Biochemist: A phenylalanine in a loop near the target's C-terminus lies between the VH and VL of our antibody Fv. The target is a barstar (barnase inhibitor) domain-containing protein from Eubacteriales.

Target sequence: MKLLLLDMNEMESEEAVHNYLMEKLAFPDYYGKNLDALSDMLTDGAAGNVCVELVRCTALDAPVKKFEAKLETVLEDAAQTVEERDGKFYAVFAGFEPLEPSSMWG

Starting Fv: VH: QVQLVESGGGVVQPGGSLRLSCAASGFKFEVLNMHWVRQVPGKGLEWVAIIGAVVGNKYYADSVQGRFTISRDNSKKTLFLRMNSLRAEDTAVYYCAKNPNGRETMDYWGQGTLVTVSS VL: DIQMTQSPSTLSASVGDRVTITCRASQGIDDYLAWYQQKPGKAPKLLIYKASNLQSGVPSRFSGSGSGTEFTLTITSLQPEDFATYYCQQYYDGYTFGQGTKVEIK

A model of the two together, with the target as the first chain:
């Protein structure tokens, strides 16, 4: 399973998010870089077996906040759709400030 | 069938320490965010901490920051809460809870374990 | 921190009544709001997510509405099993519960 952190605090634009996802999930060159195209890629299995953790942008007035909300809906809907088909896409969300440095030693 | 079972609660003196455990089964533990939430008997709910699935980033309520540590062992499907410097106001039932795939709400909760901080 | 204020704190109602509980956020939280039901001696149960979406298995007499700072939970025909304490929770930035609304039989 591919584990991907999508930290919206590091994203300057909607296009930056699409470019990041395209690179990390190895989307094909014809990827349309829009939310409908993303939904298709996630639900058609182009991403493979993947878990995406989205960390929300903490700046409430950031340009990406409106896009962030739409992106969350796409990820949520894709996860639900794929789960109904016994598929393998997981989406998780963190609704808080930038995360503390990892100390995950269990 | 999803199960979350808390353990490790008990009576402890102020300034003491406890470690709570939450045993998980029936779901893919390693890819879901996990929370601790507490409730003083007869009172409201208070969120305590979250640990992320991917990088295991941690976030705490201000009331416990610096005293409590959330952690997880994905190989044992177990969530932990280490509580240090315990105070009387930490007396509560402690629940673990999970997020479902693709949502941030707490769709499954354990039965809770009681922590009592008393002389 | 985003504070959540519920009203009323206690509500007396009869079976068959329409019940409305209000939750107010100290700042805008878009629609990142959940409602939970808790019966004595039991863990909370999720009712509503994303302000208005009914959790699977929850009766259709429950509904949620609102966005921004003002939210409501409505029970259109109160049943004996609905006497419980209800909590709202924001998950826009951190995780904050309201203080609860106890619905009692009158």
């Amino acid at each position: 399973m591919k584990l991907l952190l999508l930290d919206m605090n590091e994203m300057e634009s909607e296009e930056a998010v699409h470019n990041y996802l395209m690179e990390k999930l190895a989307f094909p060159d014809y990827y349309g870089k829009n939310l409908d195209a993303l939904s298709d890629m996630l639900t058609d299995g182009a991403a493979g077996n993947v878990c995406v953790e989205l960390v929300r942008c903490t700046a409430l007035d950031a340009p990406v906040k409106k896009f962030e909300a739409k992106l969350e809906t796409v990820l949520e809907d894709a996860a639900q759709t794929v789960e109904e088909r016994d598929g393998k896409f997981y989406a998780v969300f963190a609704g808080f400030e930038p995360l503390e440095p990892s100390s995950m030693w269990g | 069938q999803v199960q979350l079972v808390e353990s490790g609660g008990g009576v402890v003196q102020p300034g003491g320490s406890l470690r709570l455990s939450c045993a998980a089964s029936g779901f893919k533990f390693e890819v879901l965010n996990m929370h601790w939430v507490r409730q003083v008997p007869g009172k409201g709910l208070e969120w305590v901490a979250i640990i992320g699935a991917v990088v295991g980033n941690k976030y705490y309520a201000d009331s416990v920051q610096g005293r409590f540590t959330i952690s997880r062992d994905n190989s044992k499907k177990t969530l932990f809460l280490r509580m240090n410097s315990l105070r009387a106001e930490d007396t509560a039932v402690y629940y673990c809870a999970k997020n479902p795939n693709g949502r941030e709400t707490m769709d499954y909760w354990g039965q809770g374990t009681l922590v009592t901080v008393s002389s | 921190d985003i504070q959540m204020t519920q009203s009323p704190s206690t509500l007396s109602a009869s079976v068959g009544d329409r019940v409305t509980i209000t939750c107010r956020a100290s700042q805008g939280i878009d629609d990142y709001l959940a409602w939970y039901q808790q019966k004595p001696g039991k863990a909370p149960k999720l009712l509503i997510y994303k302000a208005s979406n009914l959790q699977s298995g929850v009766p259709s007499r429950f509904s949620g509405s609102g966005s921004g700072t003002e939210f409501t939970l409505t029970i259109t025909s109160l049943q004996p099993e609905d006497f419980a304490t209800y909590y709202c929770q924001q998950y826009y930035d951190g995780y904050t519960f309201g203080q609860g609304t106890k619905v009692e039989i009158k």

Structural biologist: That is target Phe96, with numbering sequential along each chain, antibody included. The structures are modeled, and the effects on binding are estimates that no experiment has tested.

Biochemist: VH Glu104 forms a salt bridge with target Arg56, rests on Phe93 and sits near the like-charged Glu72. Does VH E104I make the Fv a weaker binder?

Structural biologist: Yes, it is predicted to be weaker. Isoleucine lies against target Arg56 and Phe93 but cannot pair charges. The salt bridge probably outweighs any repulsion from Glu72.

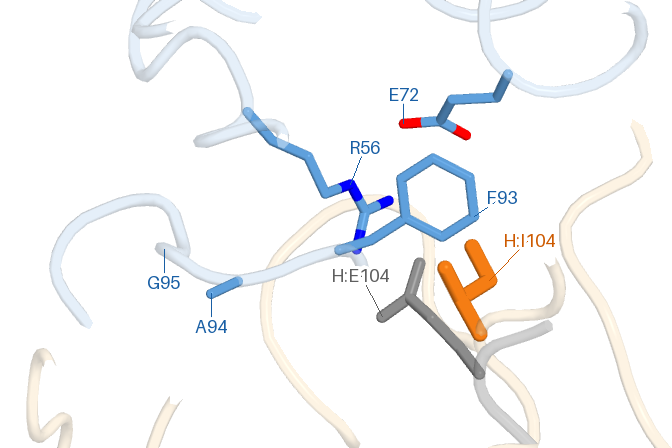
VH E104I, old side chain gray and new orange, with target Arg56, Glu72 and Phe93 in blue. These views use one predicted model apiece and draw its polar contacts as dashes; the text follows the consensus of the predictions, so the two can differ.

Biochemist: VH Asn57 only grazes target Ser102. Is the interaction likely to be reinforced by VH N57S together with E104Q, at that same salt bridge?

Structural biologist: No, likely undermined. VH Ser57 makes only faint contacts, while Gln104 stays on target Phe93 and hydrogen-bonds to Arg56. Losing the charge may again be the cost, though the serine could contribute.

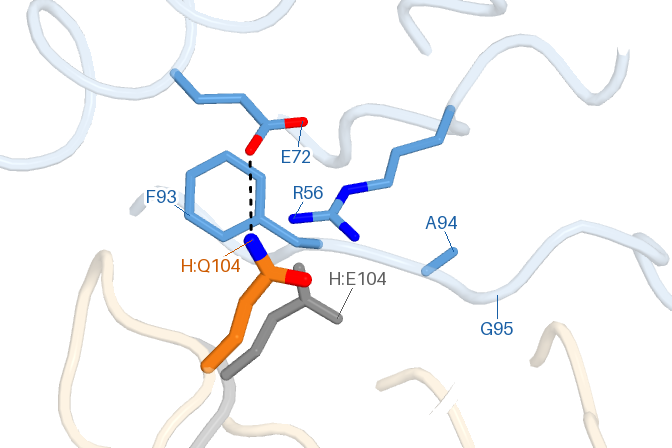
VH E104Q with target Arg56, Glu72 and Phe93.

Biochemist: VH Gly102 shares a backbone hydrogen bond with target Ala91. What does G102K do to affinity?

Structural biologist: Reduces it, in the model. Lysine keeps that bond, lies along target Glu76 and Ala79, hydrogen-bonds to Gln80 and forms a salt bridge with Glu83. Those gains don't explain the decline; perhaps the loop needs glycine's backbone freedom.

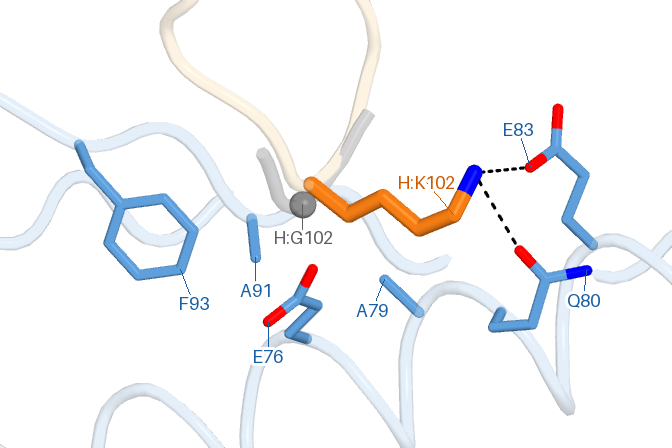
VH G102K with target Glu76, Ala79, Gln80, Glu83 and Ala91.

Biochemist: VH Ile51 has no lasting target contact, while VH Val55 touches target Leu5 and bonds through its backbone to Ser102. Do I51Y and V55M weaken binding?

Structural biologist: No, predicted binding is about the same, so neither is kept. VH Tyr51 stays out of contact, and Met55 still meets target Leu5, which seems to accept either hydrophobic side chain.

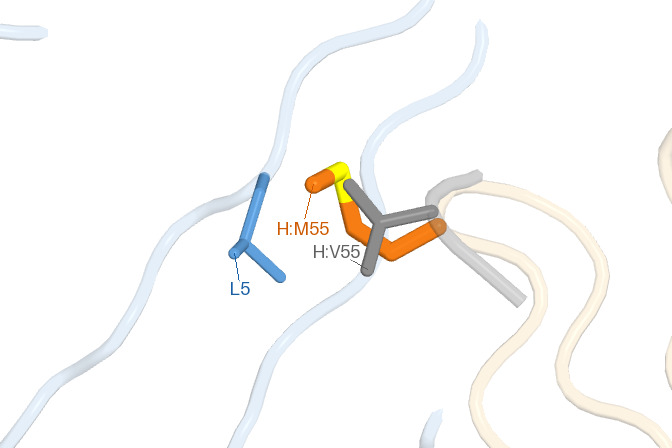
VH V55M with target Leu5.

Biochemist: VH Asn101 hydrogen-bonds to the backbone of target Phe89 and Ala91 and leans on Tyr90. VL Tyr92 touches target Leu60 and Lys65. Are VH N101W and VL Y92V likely to reinforce the interaction?

Structural biologist: No, likely to undermine it severely. The model cannot place the Fv reliably, so new contacts are unknown. Tryptophan cannot reproduce the amide's bonds to that strand, a plausible cause, but the mutations aren't separated.

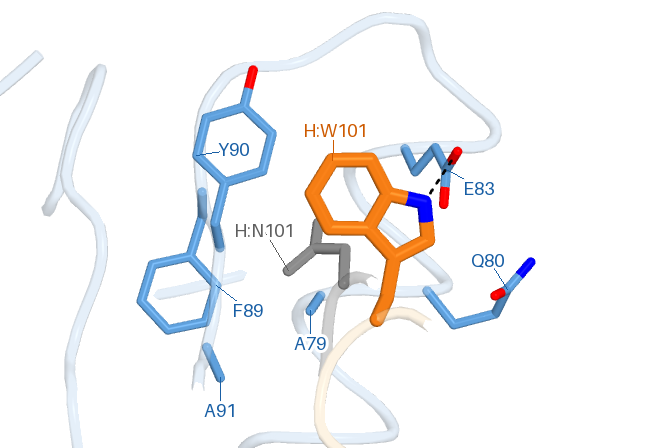
VH N101W with target Phe89, Tyr90 and Ala91.

Biochemist: VH Gly56 has no consistent partner on the target. What does G56R do to affinity?

Structural biologist: Leaves it about where it is, by the prediction, and glycine stays. Arginine only brushes target Glu100, probably too lightly for the opposite charges to matter.

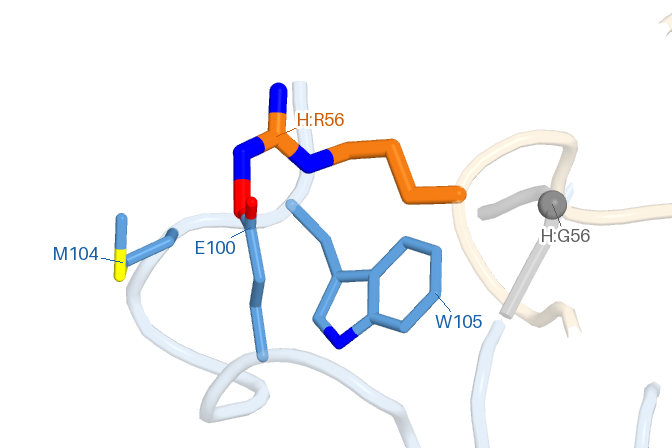
VH G56R with target Glu100, Met104 and Trp105.

Biochemist: This step pairs VH I51W, at the noncontacting isoleucine, with VH N101P, at the asparagine that holds the target strand. Is that a weaker binder?

Structural biologist: Yes, it is predicted to be far weaker, with no dependable binding geometry. Proline removes the amide and constrains the loop, which fits an important role for Asn101, although the bulky tryptophan might also disturb VH.

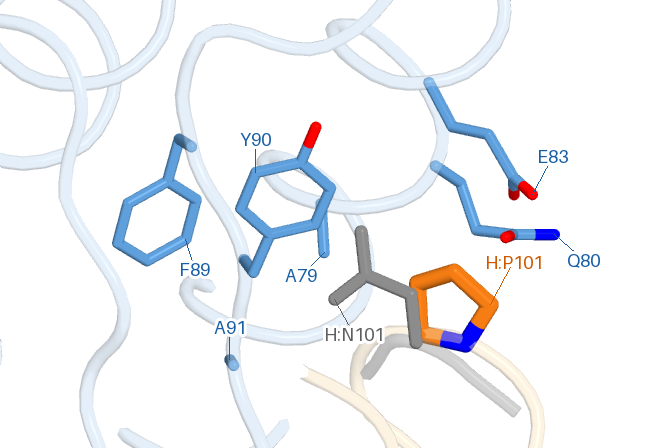
VH N101P with target Phe89, Tyr90 and Ala91.

Biochemist: VL Asp93 skims target Gly95, Phe96 and Glu97. Is the interaction likely to be reinforced by D93G?

Structural biologist: No, likely left as is. Glycine retains just a glancing contact with target Gly95, so the aspartate apparently adds little here. The starting design remains the running best.

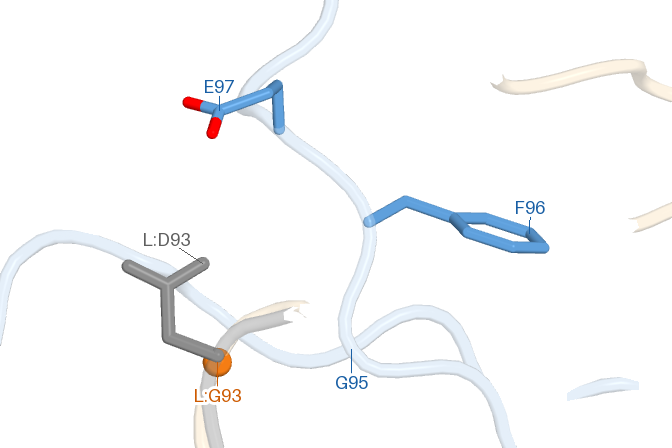
VL D93G with target Gly95, Phe96 and Glu97.

Biochemist: VL Gly94 makes a backbone-to-backbone hydrogen bond with target Gly95. What does G94T do to affinity?

Structural biologist: Raises it in the model, making this the running best. Threonine trades that bond for contact with target Phe96. The Fv shifts, with VH Asn57 now hydrogen-bonding to target Glu53 and VL Asp93 meeting target Leu99. Covering the aromatic ring plausibly helps, as may the repositioning.

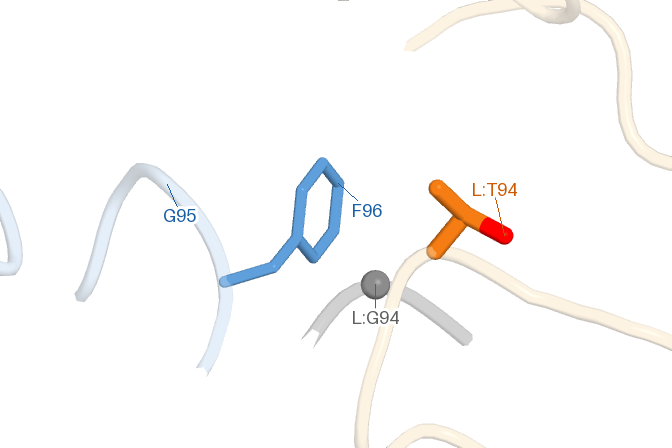
VL G94T with target Gly95 and Phe96.

Biochemist: With VL Thr94 carried forward, VH Val31 sits against target Cys51 and Tyr90, and VH Gly56 just reaches target Glu53. Do V31I and G56Y weaken binding?

Structural biologist: Yes, modeled binding is much weaker. VH Ile31 touches target Met1 and Tyr90, while VH Tyr56 finds no steady partner. The Fv moves, losing contacts with target Val92 and Leu99. Extra bulk at either position may spoil the fit.

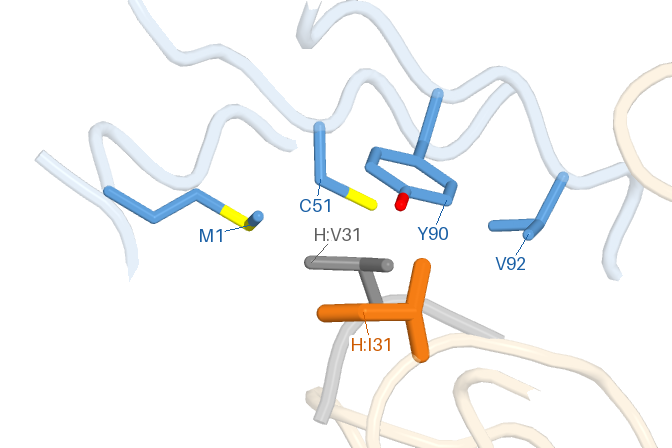
VH V31I with target Met1, Cys51, Tyr90 and Val92.

Biochemist: VH Arg103 has only marginal contact with target Glu76 and Gln80. Is R103W likely to reinforce the interaction?

Structural biologist: No, likely to undermine it badly, and no trustworthy placement emerges. Arginine's sparse contacts don't explain so large a loss. Its charge may suit the acidic helix nearby, or tryptophan may distort the loop.

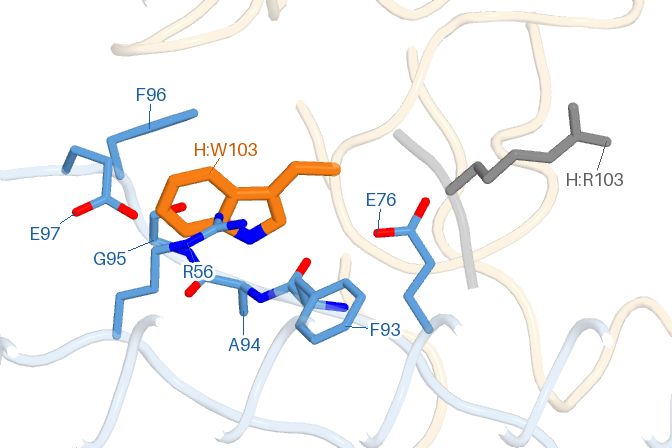
VH R103W laid onto the earlier design's pose, with target Arg56, Glu76, Phe93 and Phe96.

Biochemist: VH Glu104 still pairs with target Arg56, close to Glu72. What does reversing its charge with E104R do to affinity?

Structural biologist: Reduces it sharply, the prediction says. Arginine forms salt bridges with target Glu72 and Glu76 but puts a positive charge beside Arg56, and contacts with target Glu53, Glu97 and Leu99 drop away elsewhere. Taken with isoleucine and glutamine, this suggests that complementing Arg56 matters most here.

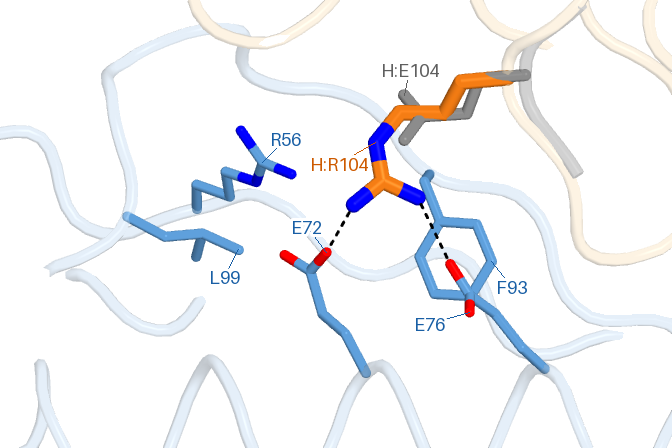
VH E104R with target Arg56, Glu72, Glu76 and Phe93.

Biochemist: Does VH G102D, at the glycine bonded to the backbone of target Ala91, make a weaker binder?

Structural biologist: Yes, far weaker in the model, which settles on no convincing complex. Target Glu76 might repel aspartate, but since lysine also loses ground, the simpler inference is that this turn prefers no side chain.

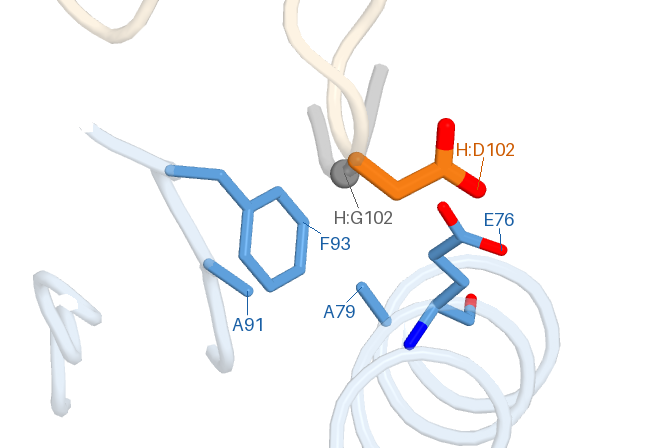
VH G102D with target Glu76, Ala79, Ala91 and Phe93.

Biochemist: VH Asn57 hydrogen-bonds to target Glu53, and VL Asp93 rests against target Leu99. Is the interaction likely to be reinforced by VH N57V with VL D93S?

Structural biologist: Yes, likely reinforced, and both join the running best. VH Val57 nestles against target Glu53 and Val55, while VL Ser93 grazes target Glu97. The Fv shifts, and VH Asn33 takes up a hydrogen bond to target Glu53. Valine may suit that partly hydrophobic strand surface, though this step cannot divide the credit.

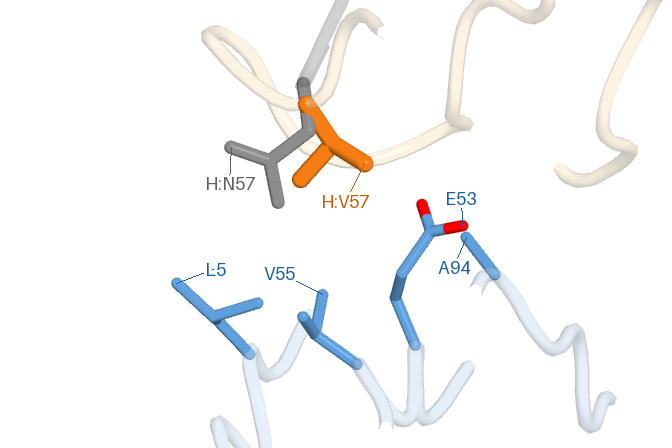
VH N57V with target Leu5, Glu53, Val55 and Ala94.

Biochemist: VH Ala53 bonds through its backbone to target Glu53, and VL Tyr92 touches target Leu60. What do VH A53L and VL Y92N do to affinity?

Structural biologist: They raise predicted affinity, and both are carried forward. VH Leu53 keeps the bond and fits against target Leu3, Glu53 and Val92. VL Asn92 lies against target Glu97, their backbones hydrogen-bonded. Fuller hydrophobic packing, a better hold on the loop, or both could be responsible.

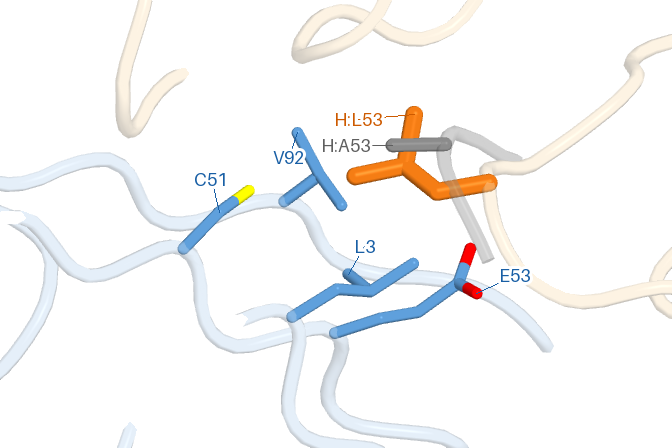
VH A53L with target Leu3, Cys51, Glu53 and Val92.

Biochemist: VH Val57 lies on target Glu53 and Val55. Does V57S weaken binding?

Structural biologist: Yes, it is expected to be much weaker, so valine stays. Serine hydrogen-bonds to target Glu53 but gives up Val55. The Fv shifts, and VL Ser93 loses a bond to the backbone of target Glu97. This single mutation suggests that nonpolar packing is worth more here than a hydrogen bond.

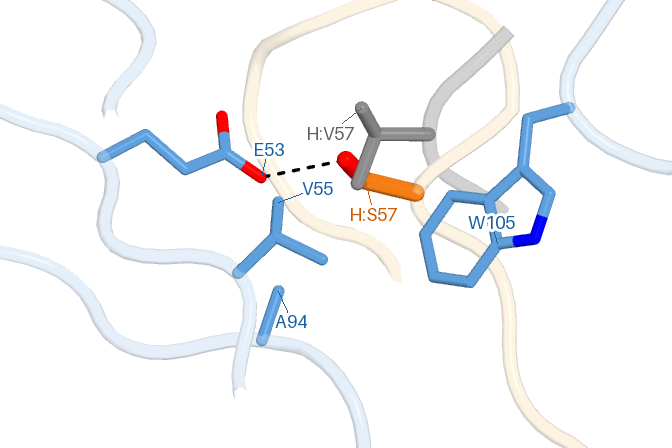
VH V57S with target Glu53, Val55, Ala94 and Trp105.

Biochemist: Which design is best overall?

Structural biologist: The one carrying VH A53L and N57V with VL Y92N, D93S and G94T. It is predicted to bind far better than the start, with a confidently modeled interface.

Its sequence: VH: QVQLVESGGGVVQPGGSLRLSCAASGFKFEVLNMHWVRQVPGKGLEWVAIIGLVVGVKYYADSVQGRFTISRDNSKKTLFLRMNSLRAEDTAVYYCAKNPNGRETMDYWGQGTLVTVSS VL: DIQMTQSPSTLSASVGDRVTITCRASQGIDDYLAWYQQKPGKAPKLLIYKASNLQSGVPSRFSGSGSGTEFTLTITSLQPEDFATYYCQQYNSTYTFGQGTKVEIK

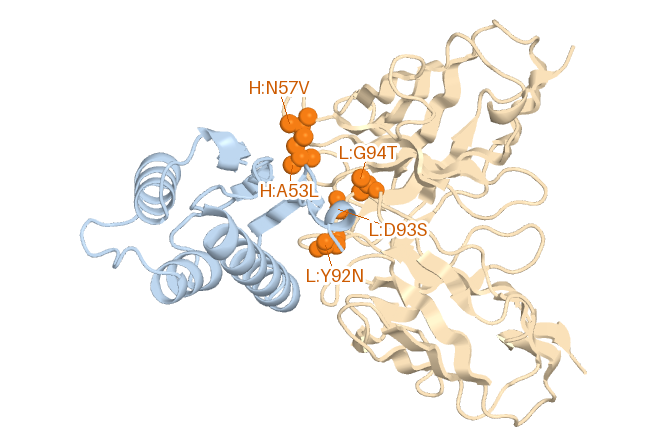
The final complex, target pale blue and Fv pale orange, with side chains that differ from the start as orange spheres.

Biochemist: So what does this target want from a binder?

Structural biologist: In VH CDR3, the predictions favor an amide at 101 and glycine at 102, bonding to the target backbone at Phe89 and Ala91. They also favor arginine at VH 103, near target Glu76, and an acid at VH 104, facing target Arg56.

In VH CDR2, they favor aliphatic side chains, with Leu53, Val54 and Val57 covering target Leu3, Leu5, Val55 and Val92. Target Phe96 is best surrounded, here by VL Thr94 and Tyr95 and VH Trp47 and Tyr59. Small polar residues at VL 92 and 93 fit beside target Glu97, though their separate contributions are unknown.

The predictions argue against removing or reversing the charge at VH 104, putting a charged side chain at 102 or tryptophan at 103, and trading valine for serine at 57. Replacing VH Asn101, or enlarging VH 31 and 56 together, also looks costly, although that evidence comes from paired mutations.